Scientist: The target is a bacterial DUF6876 domain-containing protein, or possibly one domain of it: MKGHKMHLEIQDLSQFTGTQYWYKNSLFPGYTYTDGVKYVATQANAYWLMDAILSHQLIPKVKRELFQQWTLTLTENSAAVLVCDDGNDNVVMQIHIAFTDFPLSEIKMYLTNKVLLLPSEY

The starting minibinder is: MKTIKFPMKKLISMSKKELKKLFKKALKKIKEGSVNIGQYFILALAIWRAINGEEINPKLTVYVELEEQ

The predicted pose of the binder on its target:
């Protein structure tokens, strides 16, 4: 398998100020994601991140939050923490990731109205 | 109970029978409300993609509970 991980830099995300298309998630078809989220997932080989976010909608305390902010933050030794908060600094849930090759030290995504999007697209 | 690091590349070498068995174990941990439920969601979805021939990130690593060898 050749490296499909492409470069992803923080300035690449600012180009996404809205979305032209809404894409269906193959595992959770009631949810869609934007051009910006698709860009991140493909460039960082990070469809797992979308899968993680959408699967946690099966947890009632997460699903009931109408606006969700999901933040992936890299820590020491390529470990990471994925945190869901309600947009008001109230943490709803967090997941420790043992290793990720995600290329940025932090990424935020919003989930609202069953659409996963970048903050720049909100 | 002891936890170990489980890289997704291990899924690439598994047969569909082995993948389905591991998938059922991950779903059981999710159903019983494991304190590590987020790990098992991520694992379960990676297994599903592997069963269906979809690309997964082989370097992604989660924590799983060590049950037996």
């Amino acid at each position: 398998m050749k490296g499909h991980k492409m470069h992803l830099e923080i300035q690449d995300l600012s180009q996404f100020t809205g979305t032209q298309y809404w894409y269906k998630n193959s595992l959770f078809p009631g949810y869609t994601y934007t051009d910006g989220v698709k860009y991140v997932a493909t460039q960082a080989n990070a469809y797992w991140l979308m899968d993680a976010i959408l699967s946690h909608q099966l947890i009632p305390k997460v699903k009931r939050e109408l606006f969700q902010q999901w933040t992936l933050t890299l820590t020491e030794n390529s470990a990471a923490v994925l945190v869901c908060d309600d947009g008001n600094d109230n943490v709803v849930m967090q997941i420790h990731i043992a290793f990720t090759d995600f290329p940025l030290s932090e990424i935020k995504m919003y989930l609202t109205n069953k659409v996963l999007l970048l903050p720049s697209e909100y | 109970m002891k936890t170990i690091k489980f890289p997704m590349k291990k899924l690439i070498s598994m047969s569909k029978k082995e993948l389905k068995k591991l998938f059922k174990k991950a779903l059981k941990k999710i159903k019983e409300g494991s304190v590590n439920i987020g790990q098992y969601f991520i694992l379960a979805l990676a297994i599903w993609r592997a069963i269906n021939g979809e690309e997964i990130n082989p370097k992604l690593t989660v924590y799983v509970e060590l049950e037996e060898q």

Where do they meet?

Colleague: All structures and effects here come from computation, with no experimental measurement. The binder's third helix lays F41, I42 and L45 against a largely helical target surface that includes A52, S55 and H56, while its R49 forms a salt bridge with target D51. The following loop touches target N45, W48 and D101, and the binder's second strand pairs with target A98 and F99.

Scientist: What does G38S/W48I do to the binder?

Colleague: It is predicted to improve binding, and becomes the baseline. In the third helix, G38 only grazed target H56 and I95, whereas serine packs against both and hydrogen-bonds to H56. Binder W48 rested on target L27, which isoleucine hardly reaches. The serine seems the likelier source of the gain, though neither substitution is tested alone.

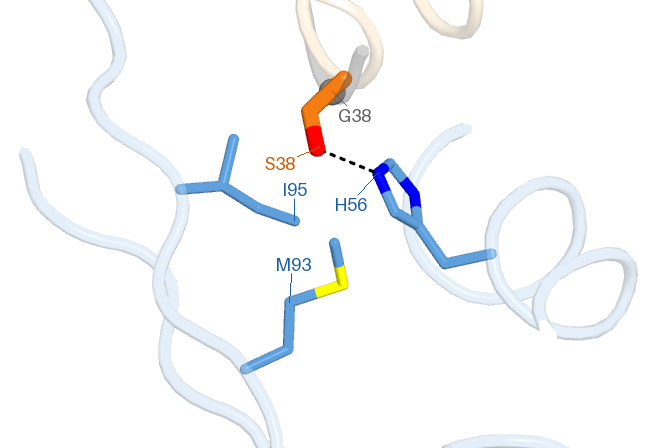
G38S beside target H56, M93 and I95, with the old side chain gray, the new one orange and target residues blue. Throughout, dashed lines are the polar contacts of just the one model drawn; a bond that most other predictions lack is treated as absent in the text.

Scientist: What about L45R/L60Y?

Colleague: This mutant is predicted to impair binding severely. In the baseline, binder L45 sits against target L27, F28, D51 and S55, and loop residue L60 against target W48. No reliable bound arrangement emerges for the mutant. Arginine's charge may suit that partly greasy patch poorly, or tyrosine may be too bulky.

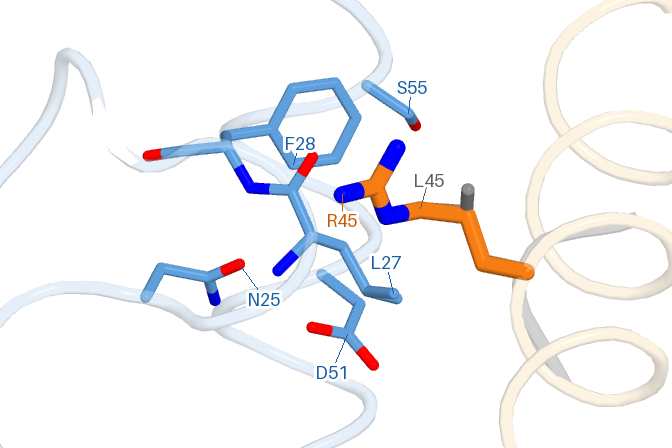
L45R overlaid on the earlier pose, near target L27, F28, D51 and S55.

Scientist: And S38G/T61D?

Colleague: A large loss of binding is predicted. Glycine gives up the hydrogen bond to target H56. In the binder's strand, D61 keeps threonine's backbone pairing and packing with target A98 and F99, while binder K59 trades contact with F99 for a backbone bond to target D101. Losing the serine could hurt, as could placing a charge beside nonpolar residues.

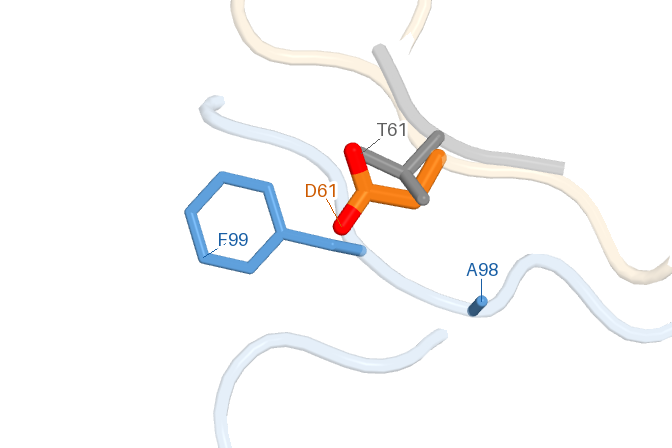
T61D next to target A98 and F99.

Scientist: How does L45E/R49S fare?

Colleague: It is predicted to impair binding greatly, and cannot be placed with confidence. Baseline R49 hydrogen-bonds to target S26, lies against L27 and pairs with D51. Serine cannot supply that salt bridge, and glutamate at binder position 45 would put a negative charge near the same aspartate, plausibly repelling it.

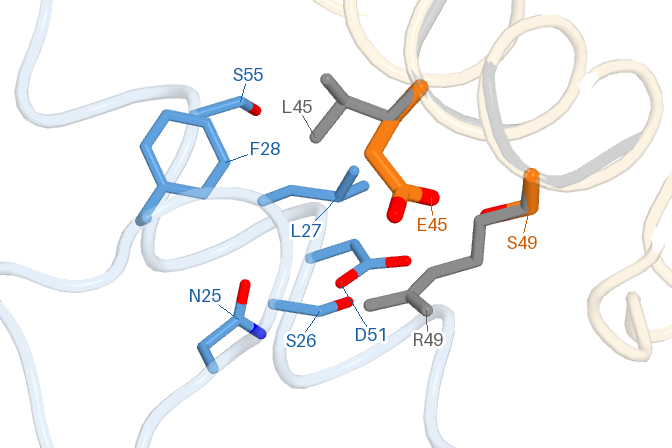
L45E/R49S overlaid on the earlier pose, near target S26, L27, F28 and D51.

Scientist: What happens with S38A/I42Y?

Colleague: Predicted binding falls sharply, leaving no dependable pose. Alanine lacks the hydroxyl that bonds to target H56. Binder I42 fits against target A52, where a much larger tyrosine might hold the helix away from the surface.

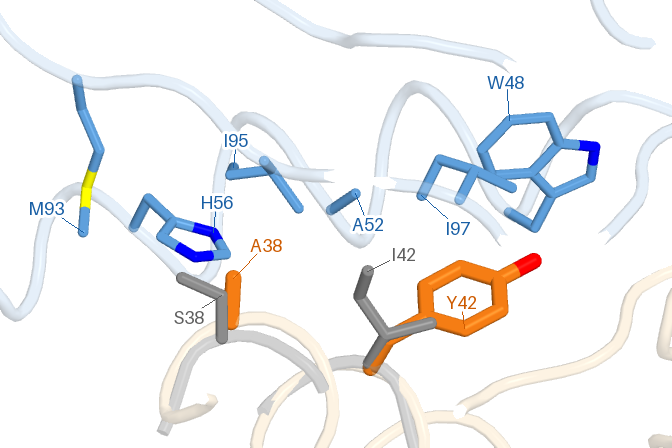
S38A/I42Y overlaid on the earlier pose, near target W48, A52, H56 and I95.

Scientist: And R49Y/T61L?

Colleague: The pair is predicted to impair binding strongly, and its placement is uncertain. Tyrosine removes the positive charge facing target D51. Leucine lacks threonine's branching next to the backbone, a shape that suits strands and may support pairing with target A98 and F99. Either could be responsible.

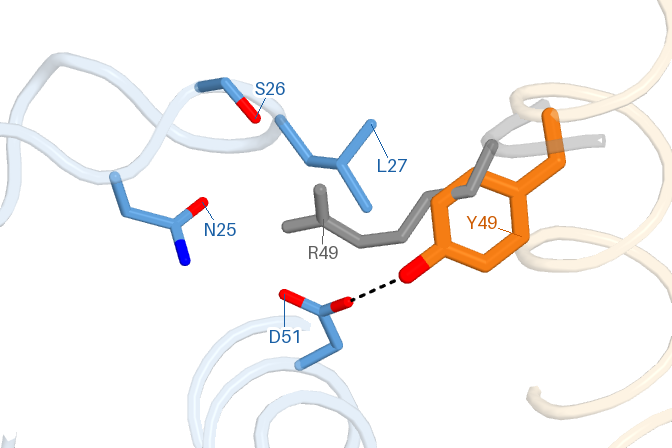
R49Y with target N25, S26, L27 and D51.

Scientist: What comes of R49W/P58K?

Colleague: Binding is expected to be far weaker, with no convincing complex. Tryptophan offers surface for target L27 but no charge for D51. Binder P58 only brushes target N45, though its rigidity may help shape the loop.

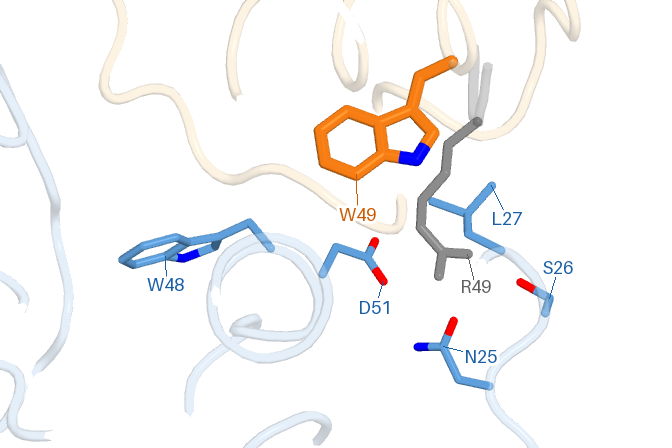
R49W with target S26, L27, W48 and D51.

Scientist: How about L45K/I48L?

Colleague: It is predicted to impair binding heavily, and no trustworthy pose results. Binder I48 barely reaches target L27, so leucine there looks mild. Suspicion falls more on lysine, another charged replacement for the leucine lying against target L27 and F28.

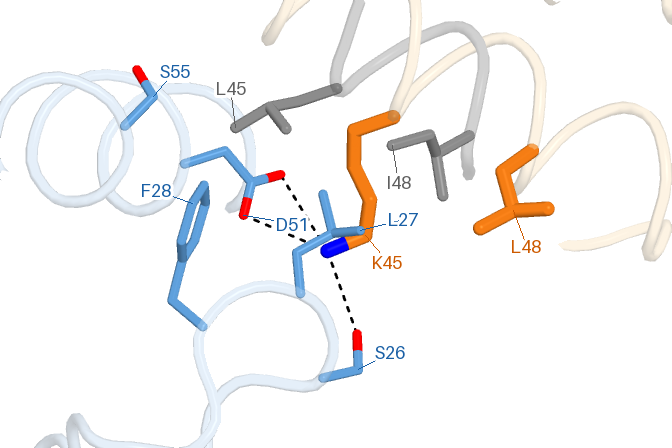
L45K/I48L near target L27, F28, D51 and S55.

Scientist: What does Q39Y/K59L do?

Colleague: Modelled binding is much worse. Binder Q39 hydrogen-bonds to the backbone of target H96, which tyrosine only skims. In the binder's loop, L59 keeps lysine's packing against target F99 and D101, but has no charge to complement the aspartate. Both polar losses could contribute.

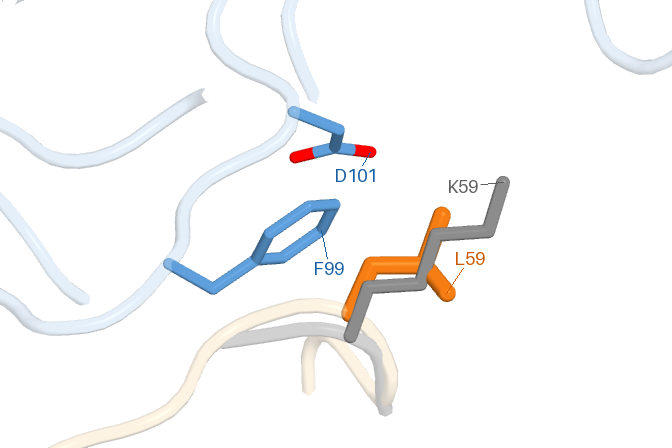
K59L beside target F99 and D101.

Scientist: And E54L/L60K?

Colleague: These loop substitutions are predicted to impair binding badly, leaving the pose unresolved. Binder E54 has only a glancing contact with target S26, while L60 rests against target W48. Exchanging that hydrophobic contact for a charged side chain is the more obvious suspect.

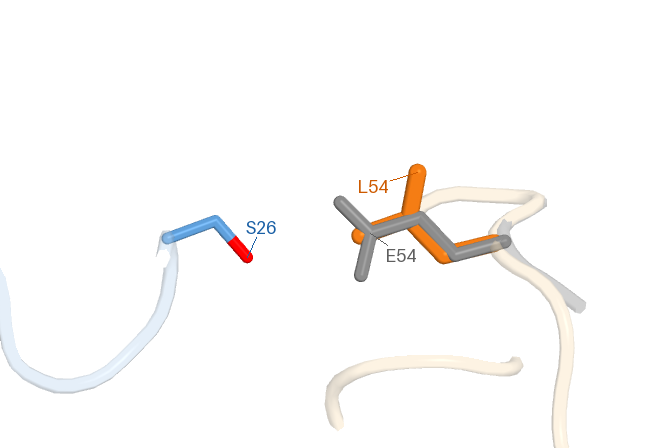
E54L overlaid on the earlier pose, beside target S26.

Scientist: What is the effect of S38D/E54R?

Colleague: A steep drop in binding is predicted, without a credible pose. Binder S38 fits against target H56 and I95, where the larger, charged aspartate may be costly to shield from water. Arginine also reverses the loop's charge near target S26, so the cause stays open.

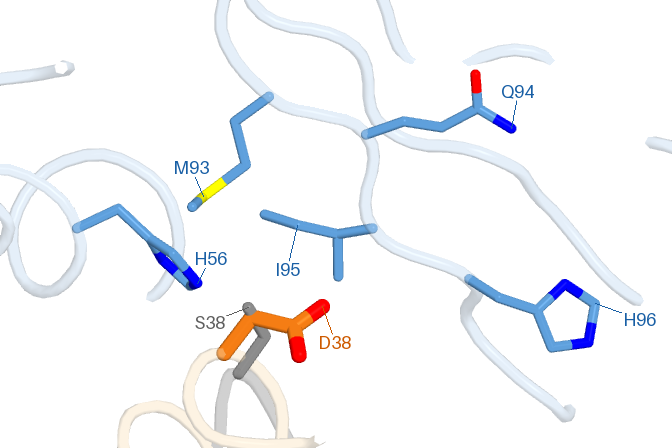
S38D among target H56, M93, I95 and H96.

Scientist: What about E55K/I56E?

Colleague: This is predicted to impair binding substantially. Both original residues just brush target N45, and neither replacement holds a steady contact. The binder shifts, and its N57 loses its packing against target N45 and its hydrogen bonds to the N45 backbone and D101. Residues with little contact of their own may thus help position a neighbor.

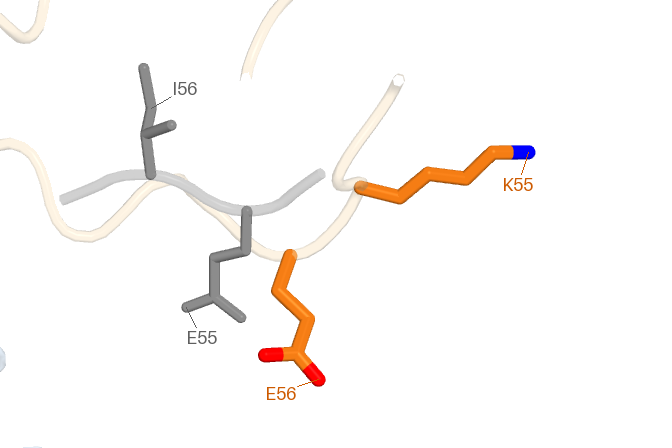
E55K/I56E, with the old binder overlaid on the new pose.

Scientist: And I48V/E55M?

Colleague: Predicted binding is essentially unchanged, so the baseline stays. Valine grazes target L27 and methionine grazes target N45, just as their predecessors did. These peripheral positions appear to allow some variety.

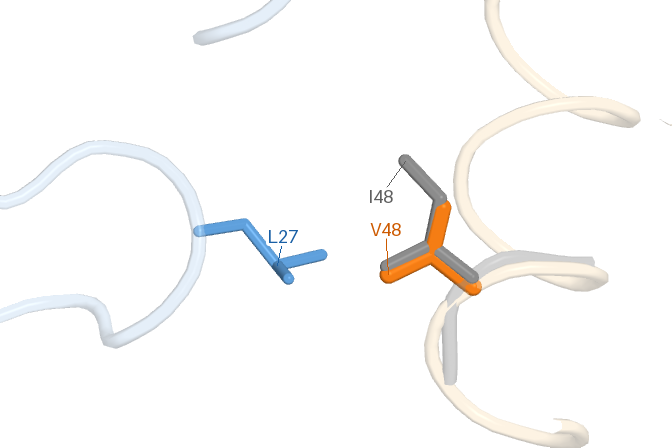
I48V beside target L27.

Scientist: How does Q39N/E55P compare?

Colleague: It is predicted to bind about as well as the baseline, and is not kept. Asparagine preserves the hydrogen bond to the target's H96 backbone, suggesting that either amide serves. Proline gives up the faint contact with target N45, and binder Y63 gains packing against target I97.

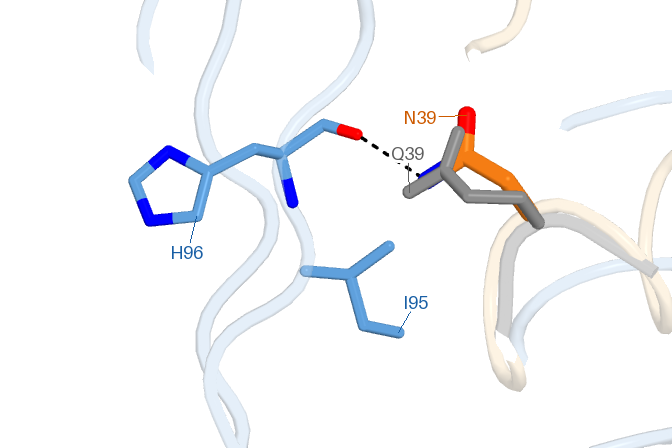
Q39N beside target I95 and H96.

Scientist: What happens with R49K/E55K?

Colleague: Computed binding holds roughly level, and the baseline stands. Lysine 49 keeps the contact with target L27 and the salt bridge to D51. It loses the hydrogen bond to target S26, but binder E54 gains one. K55 again makes no steady contact, and its tolerance here points toward I56E as the trouble in E55K/I56E.

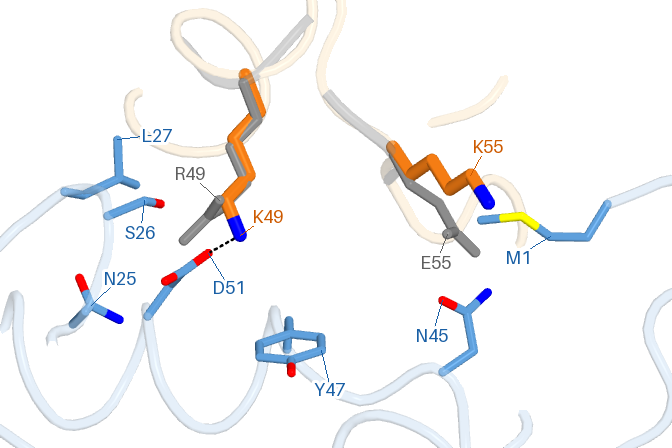
R49K/E55K with target S26, L27, N45 and D51.

Scientist: And L45M/T61I?

Colleague: This mutant is predicted to improve binding, and becomes the new baseline. Methionine keeps leucine's contacts with target L27, F28, D51 and S55, and isoleucine keeps the pairing and packing with target A98 and F99. Binder E54 gains a hydrogen bond to target S26, while binder K59 and Y63 lose packing against target F99 and H96, respectively. The contacts do not clearly explain the gain. Flexible methionine may fit better, or isoleucine may add nonpolar surface while keeping threonine's branching.

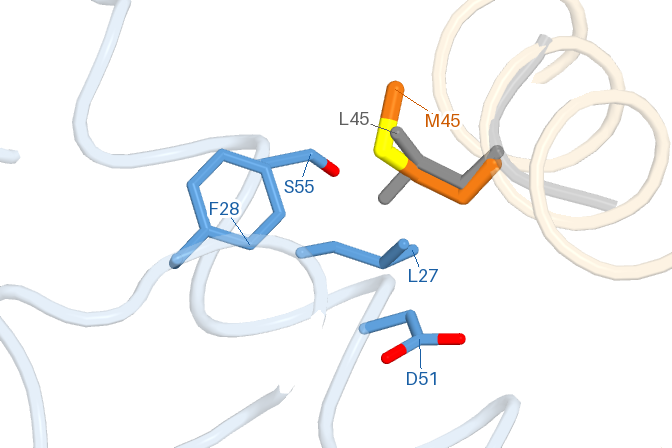
L45M among target L27, F28, D51 and S55.

Scientist: From there, what does R49Q/I61F do?

Colleague: It is predicted to impair binding severely, with no reliable pose. Glutamine can hydrogen-bond but cannot form a salt bridge with target D51. Phenylalanine may also crowd the strand pairing at target A98 and F99.

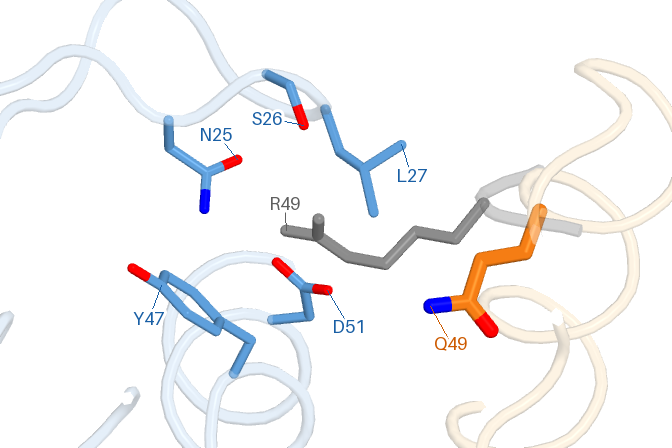
R49Q with target S26, L27, Y47 and D51.

Scientist: What about R49F/K59R?

Colleague: Predicted binding is far poorer, and the placement is again uncertain. Arginine preserves the charge of binder K59 beside target D101. Phenylalanine seems the more disruptive substitution, since it can make neither the hydrogen bond to target S26 nor the salt bridge to D51.

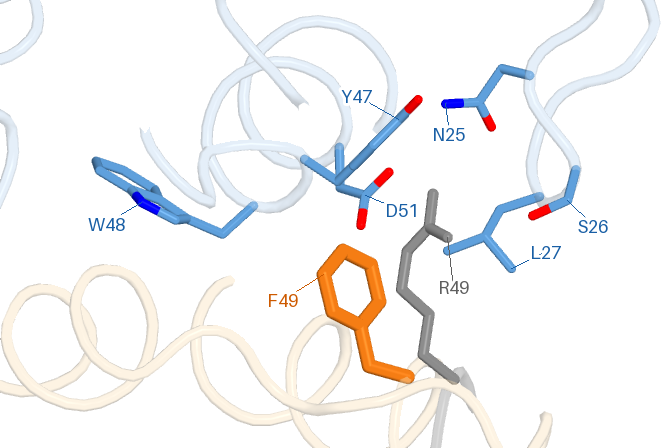
R49F overlaid on the earlier pose, near target S26, L27 and D51.

Scientist: Which design comes out best overall?

Colleague: The one carrying G38S/L45M/W48I/T61I. It is predicted to bind far better than the start, with a confidently modelled interface. Its sequence is: MKTIKFPMKKLISMSKKELKKLFKKALKKIKEGSVNISQYFILAMAIIRAINGEEINPKLIVYVELEEQ

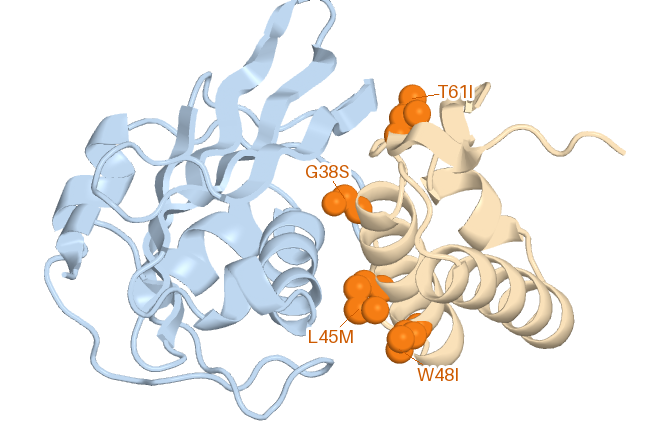
The whole final complex, with the target pale blue, the binder pale orange and side chains that differ from the start as orange spheres.

Scientist: So what does this target want from a binder?

Colleague: The substitutions come in pairs, so individual preferences are inferences. Along the binder's helix, the predictions favor a small, neutral hydrogen-bonding residue at 38 for target H56, an amide at 39 for the target's H96 backbone, and methionine or leucine at 45 for target L27 and F28. At 49 they favor arginine or lysine facing target D51. Binder F41 and I42 supply hydrophobic packing, though F41 is never varied.

Beyond the helix, they favor keeping binder N57 positioned against target N45 and D101, leucine at 60 against target W48, and isoleucine or threonine at 61 in the strand beside target A98 and F99. Binder positions 48 and 55 appear more forgiving.

They argue against removing the positive charge at binder position 49, introducing charge at 38, 45, 56, 60 or 61, and placing bulky aromatics at 39, 42, 60 or 61.